Mutations in a minibinder against cold shock protein CspA

The target is cold shock protein CspA from Alphaproteobacteria: MANGVVKWFNTTKGFGFIAPESGGKDIFVHISAVERAGLTGLADNQQVTFDVESGRDGRESASNIALA

The starting design is a helical minibinder of 81 residues: KLSRDEITDAFGAVMQVILSIQEKGGMSEEDAAELDRAARRAARRLSPKKRRVMRRFVRGFRRKGVSRRQMFEFHDELVAA

A model of the two together, with the target as the first chain:
């Protein structure tokens, strides 16, 4: 579980990025993970908790998103 | 043919690297190699048309940075190609 701040999220395009509190690379977030959390989107600067998952292409993405 | 979600995953993999490079304020040879590797990995499952879109965007980023608007336009072009 990690903490971070939504850098930006575009509901129409279906993706965004979270800046981890710990630093490092921004974490990609797909709208499907947001919808699984019961949300319709994320606001700029929203504080969140999330898990980091690795994909087949080596991309890290956010899962288990919750508002903080 | 890839789904929109799979295309978005490929897009995200490349964008994650690009954003990291932009935060550093410059692109070393190591950064360029990392970007090329990420772009090639992401493009492996893409059609020839989508690979051309990816390559054009990466080449453009190397000349100058990329704005949020340009990232969205790139994603639209990648999906549509």

The site lies mainly on the target's strands, which expose the aromatic side chains of Trp8, Phe15, Phe17, Phe28 and His30. Around them are charged target residues, including Lys7, Lys13, Lys25, Asp26, Asp44 and Arg59. The binder meets this face chiefly with its first and fourth helices.

All structures and outcomes here are computed, and none has been confirmed by experiment. Each variant is compared with the template, the best design up to that point, which is initially the starting design.

The first variant puts phenylalanine in place of Gln16 and tyrosine in place of Glu34. In the binder's first helix, Gln16 hydrogen-bonds to the backbone of target Asp26 and Glu60, while Glu34, in the second, forms a salt bridge with target Lys25. The pair is disfavored by the calculation. No reliable complex emerges. Trading polar links for bulky rings may be responsible, but the two effects cannot be separated.

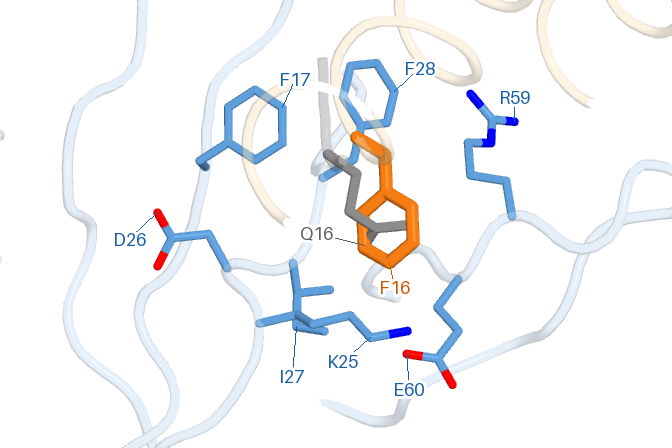
Phenylalanine in place of binder Gln16 near target Phe17, Lys25, Asp26 and Glu60, with the old side chain gray, the new one orange and target residues blue. These views use one predicted model apiece and draw its polar contacts as dashes; a bond that most other predictions lack is treated as absent in the text.

Next comes leucine in place of Phe11, a first-helix residue resting against target Phe15. The modelled interface is essentially unchanged. Leu11 makes no persistent contact, but binder Met15 now reaches target Phe15, which may make up for the missing ring.

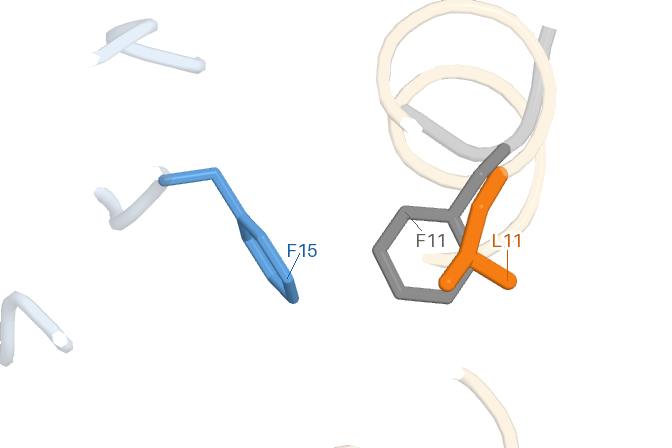
Leucine in place of binder Phe11, with target Phe15.

In the fourth helix, histidine in place of Arg68 is combined with glutamate in place of Asp76. Arg68 lies against target Trp8 and pairs with target Asp44, and Asp76 forms a salt bridge with target Lys13. This variant is inferior by the score, and its placement on the target is uncertain. A shorter, mostly neutral histidine would plausibly lose the Asp44 pairing, though the longer acid at 76 could also contribute.

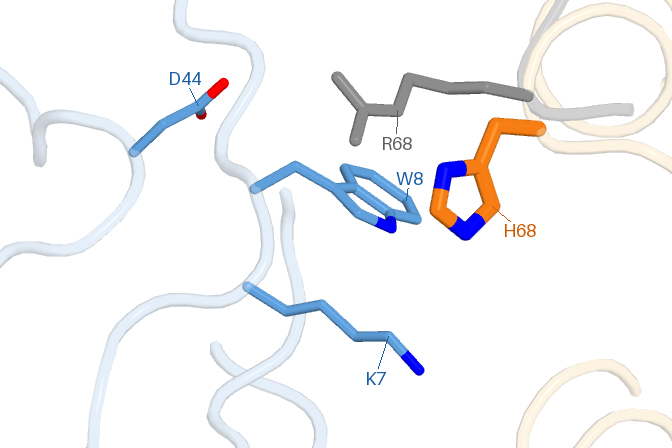
Histidine in place of binder Arg68, with target Lys7, Trp8 and Asp44.

Another fourth-helix mutation is alanine in place of Phe72, whose ring nestles among target Trp8, Asn10, Lys13 and Phe15. The result is expected to be a weaker binder. It has no dependable docked structure, and a likely reason is that a methyl group leaves this patch uncovered with nothing in exchange.

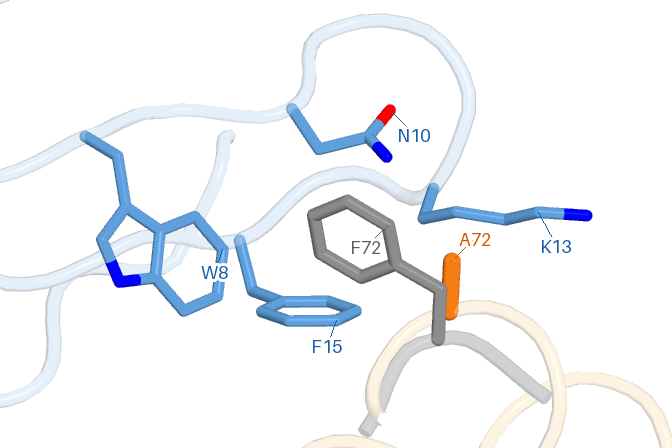
Alanine in place of binder Phe72, with target Trp8, Asn10, Lys13 and Phe15.

Glutamine in place of Asp5 comes together with lysine in place of Ala13, both in the first helix. Asp5 hydrogen-bonds to target His30, and Ala13 touches target Arg59. The combination is computed to be unfavorable, with no well-defined binding arrangement. Lysine might be repelled by Arg59, or glutamine might suit His30 less well than an acid does.

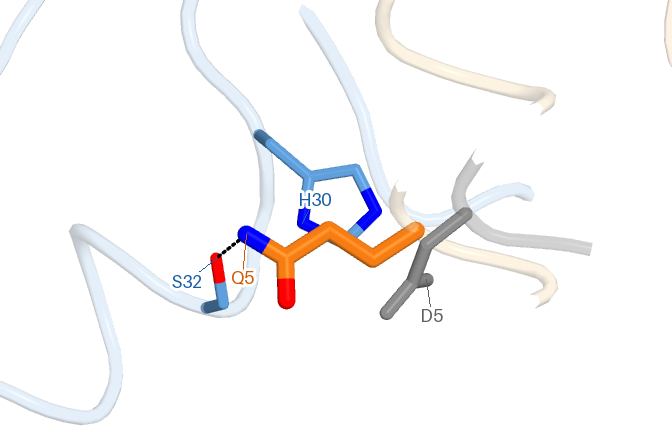
Glutamine in place of binder Asp5, with target His30 and Ser32.

Asparagine in place of Asp76 removes the charge that pairs with target Lys13. The calculation is indifferent to it. Asn76 hydrogen-bonds to the same lysine, so in this template a neutral polar partner appears sufficient.

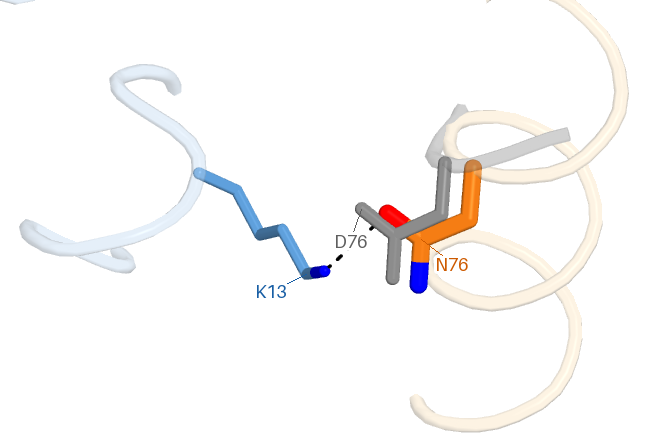
Asparagine in place of binder Asp76, with target Lys13.

The next variant has alanine in place of Met15, which lies on target Phe17, and glutamate in place of Phe72, the ring beside target Trp8 and Phe15. By the score it is level with the template. Ala15 only grazes Phe17, while Glu72 hydrogen-bonds to target Asn10 and lies along target Lys13. These polar partners may compensate for the lost aromatic packing, an option that alanine at 72 lacks.

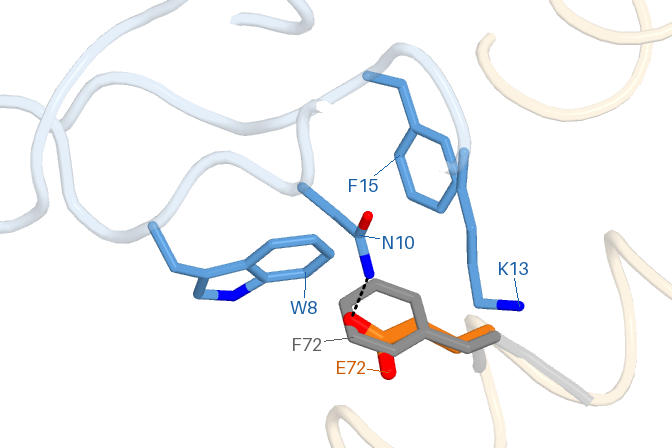
Glutamate in place of binder Phe72, with target Trp8, Asn10, Lys13 and Phe15.

Valine in place of Gln16 is paired with phenylalanine in place of Leu19. The glutamine bonds to the backbone of target Asp26 and Glu60, and the leucine, a helical turn further on, contacts target Phe17. The modelled interface neither improves nor deteriorates. Both new side chains rest on Phe17, so nonpolar contact may offset the lost hydrogen bonds. Losing those bonds is therefore unlikely to be the whole explanation for the first variant's result.

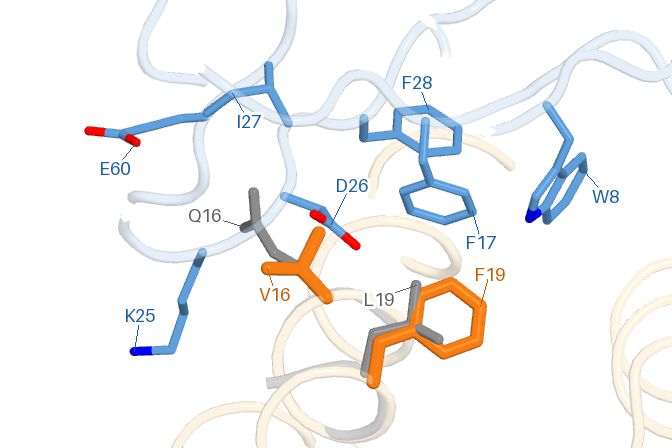
Valine in place of binder Gln16 and phenylalanine in place of Leu19, with target Phe17, Lys25, Asp26 and Phe28.

Histidine in place of Phe72 sets a smaller, polar ring where the old one meets target Trp8, Asn10, Lys13 and Phe15. The calculation disfavors it and yields no trustworthy complex. Histidine perhaps offers neither the hydrophobic surface of phenylalanine nor the negative charge that glutamate brings near Lys13.

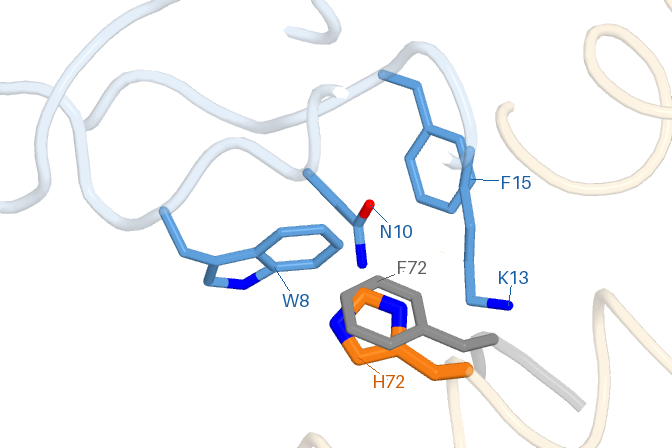
Histidine in place of binder Phe72, with target Trp8, Asn10, Lys13 and Phe15.

Further along the fourth helix is tyrosine in place of His75, a neighbor of target Phe15. Predicted binding stays about the same. Tyr75 keeps that contact and reaches target Lys13, while binder Arg4 loses its hydrogen bond to the Lys13 backbone. The gain and loss may cancel.

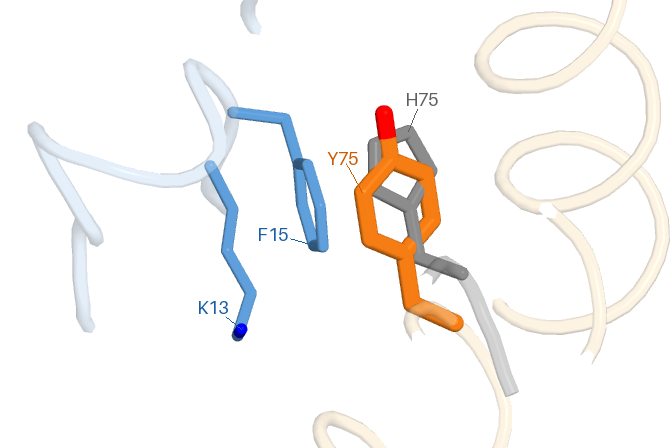
Tyrosine in place of binder His75, with target Lys13 and Phe15.

Aspartate in place of Glu23 shortens a first-helix acid that pairs with target Lys7 and sits close to the like charge of target Asp26. The change is computed to be neutral. Asp23 retains both the attraction and the repulsion, which probably explains why.

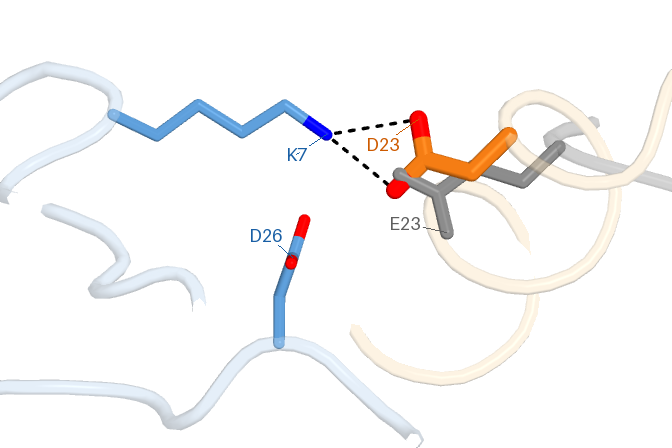
Aspartate in place of binder Glu23, with target Lys7 and Asp26.

Glutamate in place of Asp9 lengthens a first-helix acid that engages target Arg59 through packing, a salt bridge and a backbone hydrogen bond. The variant is neither superior nor inferior by the score. Glu9 scarcely reaches Arg59, suggesting that this pairing contributes less than its appearance implies.

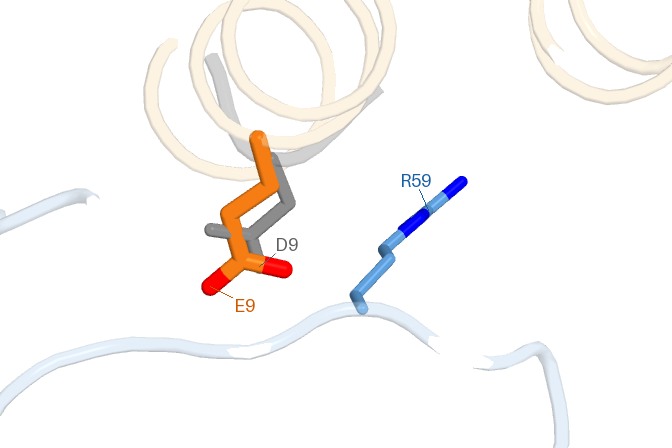
Glutamate in place of binder Asp9, with target Arg59.

Leucine in place of Ala10 enlarges the adjacent residue, which has no consistent contact with the target. The modelled interface holds steady. Leu10 merely brushes target Asp57, so little of its added hydrophobic surface seems to be used.

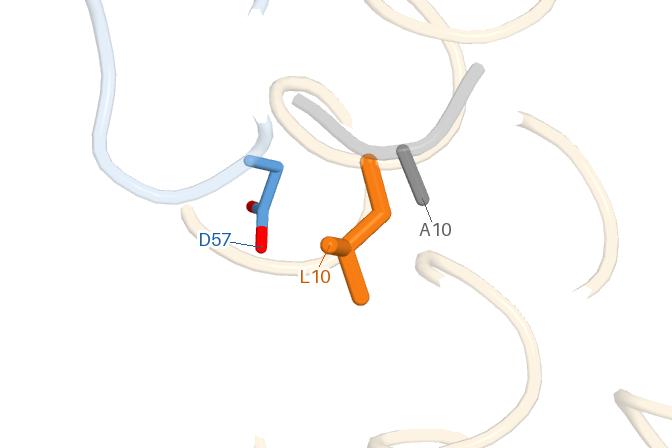
Leucine in place of binder Ala10, with target Asp57.

Serine in place of Arg4 accompanies asparagine in place of His75. Arg4, near the start of the first helix, hydrogen-bonds to the backbone of target Lys13, and His75 leans on target Phe15. Weaker binding is expected, and the binder finds no convincing position. Other variants lose the Arg4 bond without penalty, which casts some suspicion on removing the ring at 75, but neither mutation is tested alone.

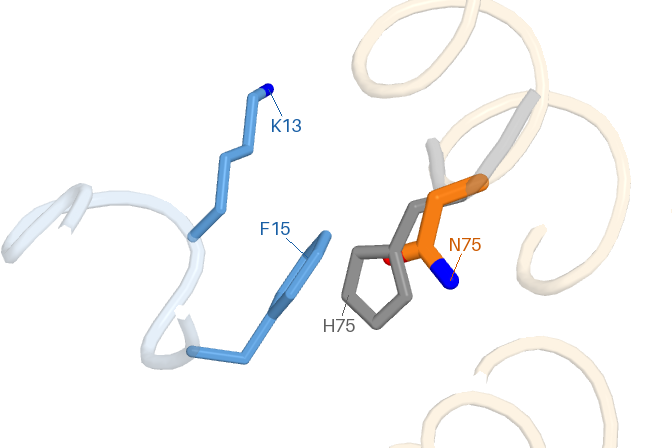
Asparagine in place of binder His75, with target Lys13 and Phe15.

Alanine in place of Gly12 is joined by leucine in place of Phe72. In the first helix, Gly12 skims target Phe17, Phe28 and Arg59, while Phe72 covers the patch around target Trp8. The calculation shows no clear preference. Ala12 meets Phe28, and Leu72 keeps contact with target Trp8, Lys13 and Phe15, though not Asn10. A sizable aliphatic group can apparently stand in for the ring, possibly with help from Ala12.

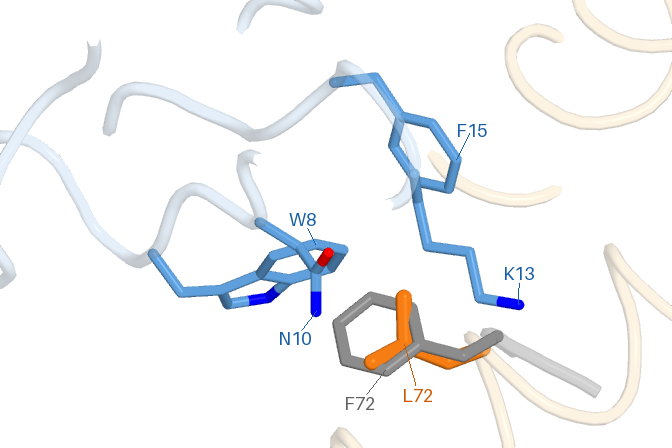
Leucine in place of binder Phe72, with target Trp8, Asn10, Lys13 and Phe15.

Tyrosine in place of Asp9 exchanges the acid paired with target Arg59 for an aromatic side chain. The modelled interface improves greatly, and this variant becomes the template. Tyr9 lies against target Phe28, His30 and Arg59, while binder Thr8 gains contact with Phe28 and binder Asp5 with His30. The ring probably covers aromatic surface that neither aspartate nor glutamate uses, and this seems to be worth much more than the salt bridge.

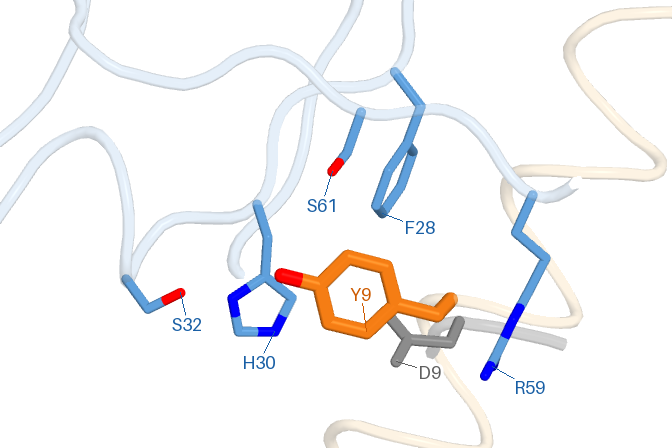
Tyrosine in place of binder Asp9, with target Phe28, His30, Ser32, Arg59 and Ser61.

With Tyr9 retained, the next mutations are arginine in place of Ala10, which now lightly touches target Arg59, and valine in place of Met15, which rests on target Phe17. The pair is favored by the calculation and is carried into the template. Val15 keeps the Phe17 contact, binder Gln16 joins it there, and binder His75 reaches target Lys13. The compact valine may let the helix settle more closely. Arg10, however, sits near the like charge of Arg59, so its contacts do not explain the gain, and neither mutation can be credited alone.

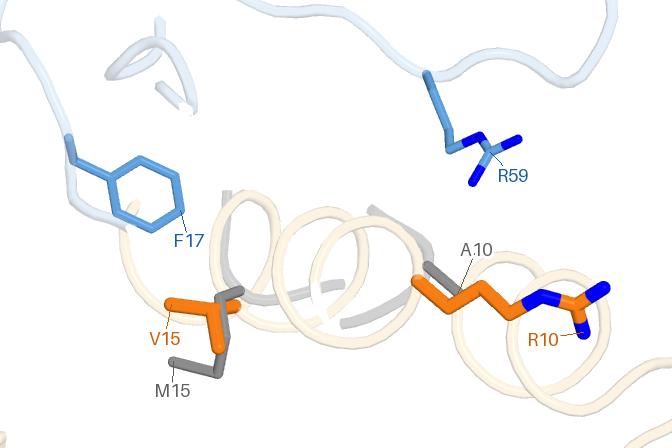
Valine in place of binder Met15 and arginine in place of Ala10, with target Phe17 and Arg59.

On this template, asparagine in place of Asp76 again neutralizes the partner of target Lys13. This time the variant is inferior by the score, and Asp76 stays. Asn76 still touches and hydrogen-bonds to the lysine but cannot form a salt bridge. The charge may matter more in the altered interface, although the contacts do not show why the same mutation is neutral in the starting design.

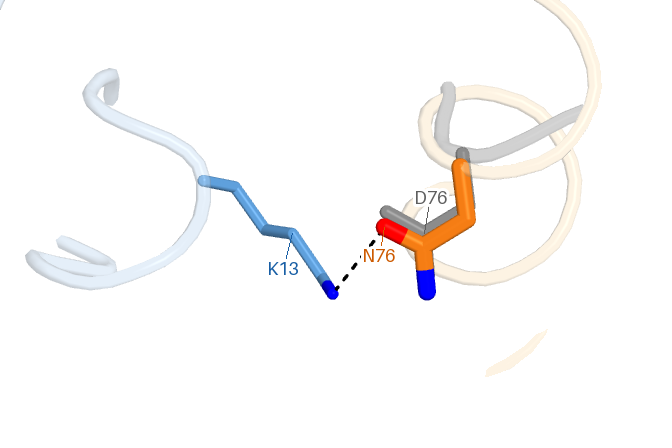
Asparagine in place of binder Asp76, with target Lys13.

The best design overall carries Tyr9, Arg10 and Val15. It is far superior to the start by the score, and its interface is predicted with confidence. Its sequence is: KLSRDEITYRFGAVVQVILSIQEKGGMSEEDAAELDRAARRAARRLSPKKRRVMRRFVRGFRRKGVSRRQMFEFHDELVAA

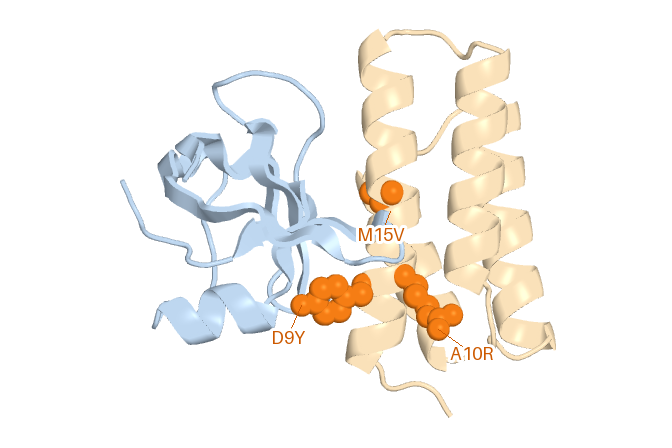
The whole final complex, with the target pale blue, the binder pale orange and the side chains that differ from the start as orange spheres.

For this target, the predictions favor covering the exposed aromatic face while keeping polar partners at its rim. The clearest preference is for tyrosine over an acid at binder position 9, against target Phe28 and His30. In the best design, binder Glu6 supplies the salt bridge to target Arg59 instead. Binder Thr8 and Phe11 meet target Phe15, and Val15, Gln16 and Leu19 cover target Phe17. Position 15 can be compact, with valine favored in company with Arg10.

On the binder's fourth helix, the predictions support phenylalanine at 72, against target Trp8 and Phe15. Leucine, or a glutamate that engages target Asn10 and Lys13, is tolerated there, each seen only with a second mutation. Position 75 accepts a histidine or tyrosine ring, and aspartate at 76 is preferred to asparagine for pairing with target Lys13 in the best design. Binder Arg68, which spans target Trp8 and Asp44, and Asp5, beside target His30, are prudent to keep, though the evidence comes from double mutations.

The calculations argue against alanine or histidine at binder position 72. Less specifically, they argue against combining phenylalanine at 16 with tyrosine at 34, histidine at 68 with glutamate at 76, glutamine at 5 with lysine at 13, or serine at 4 with asparagine at 75. They also suggest rechecking any neutral mutation once the template changes.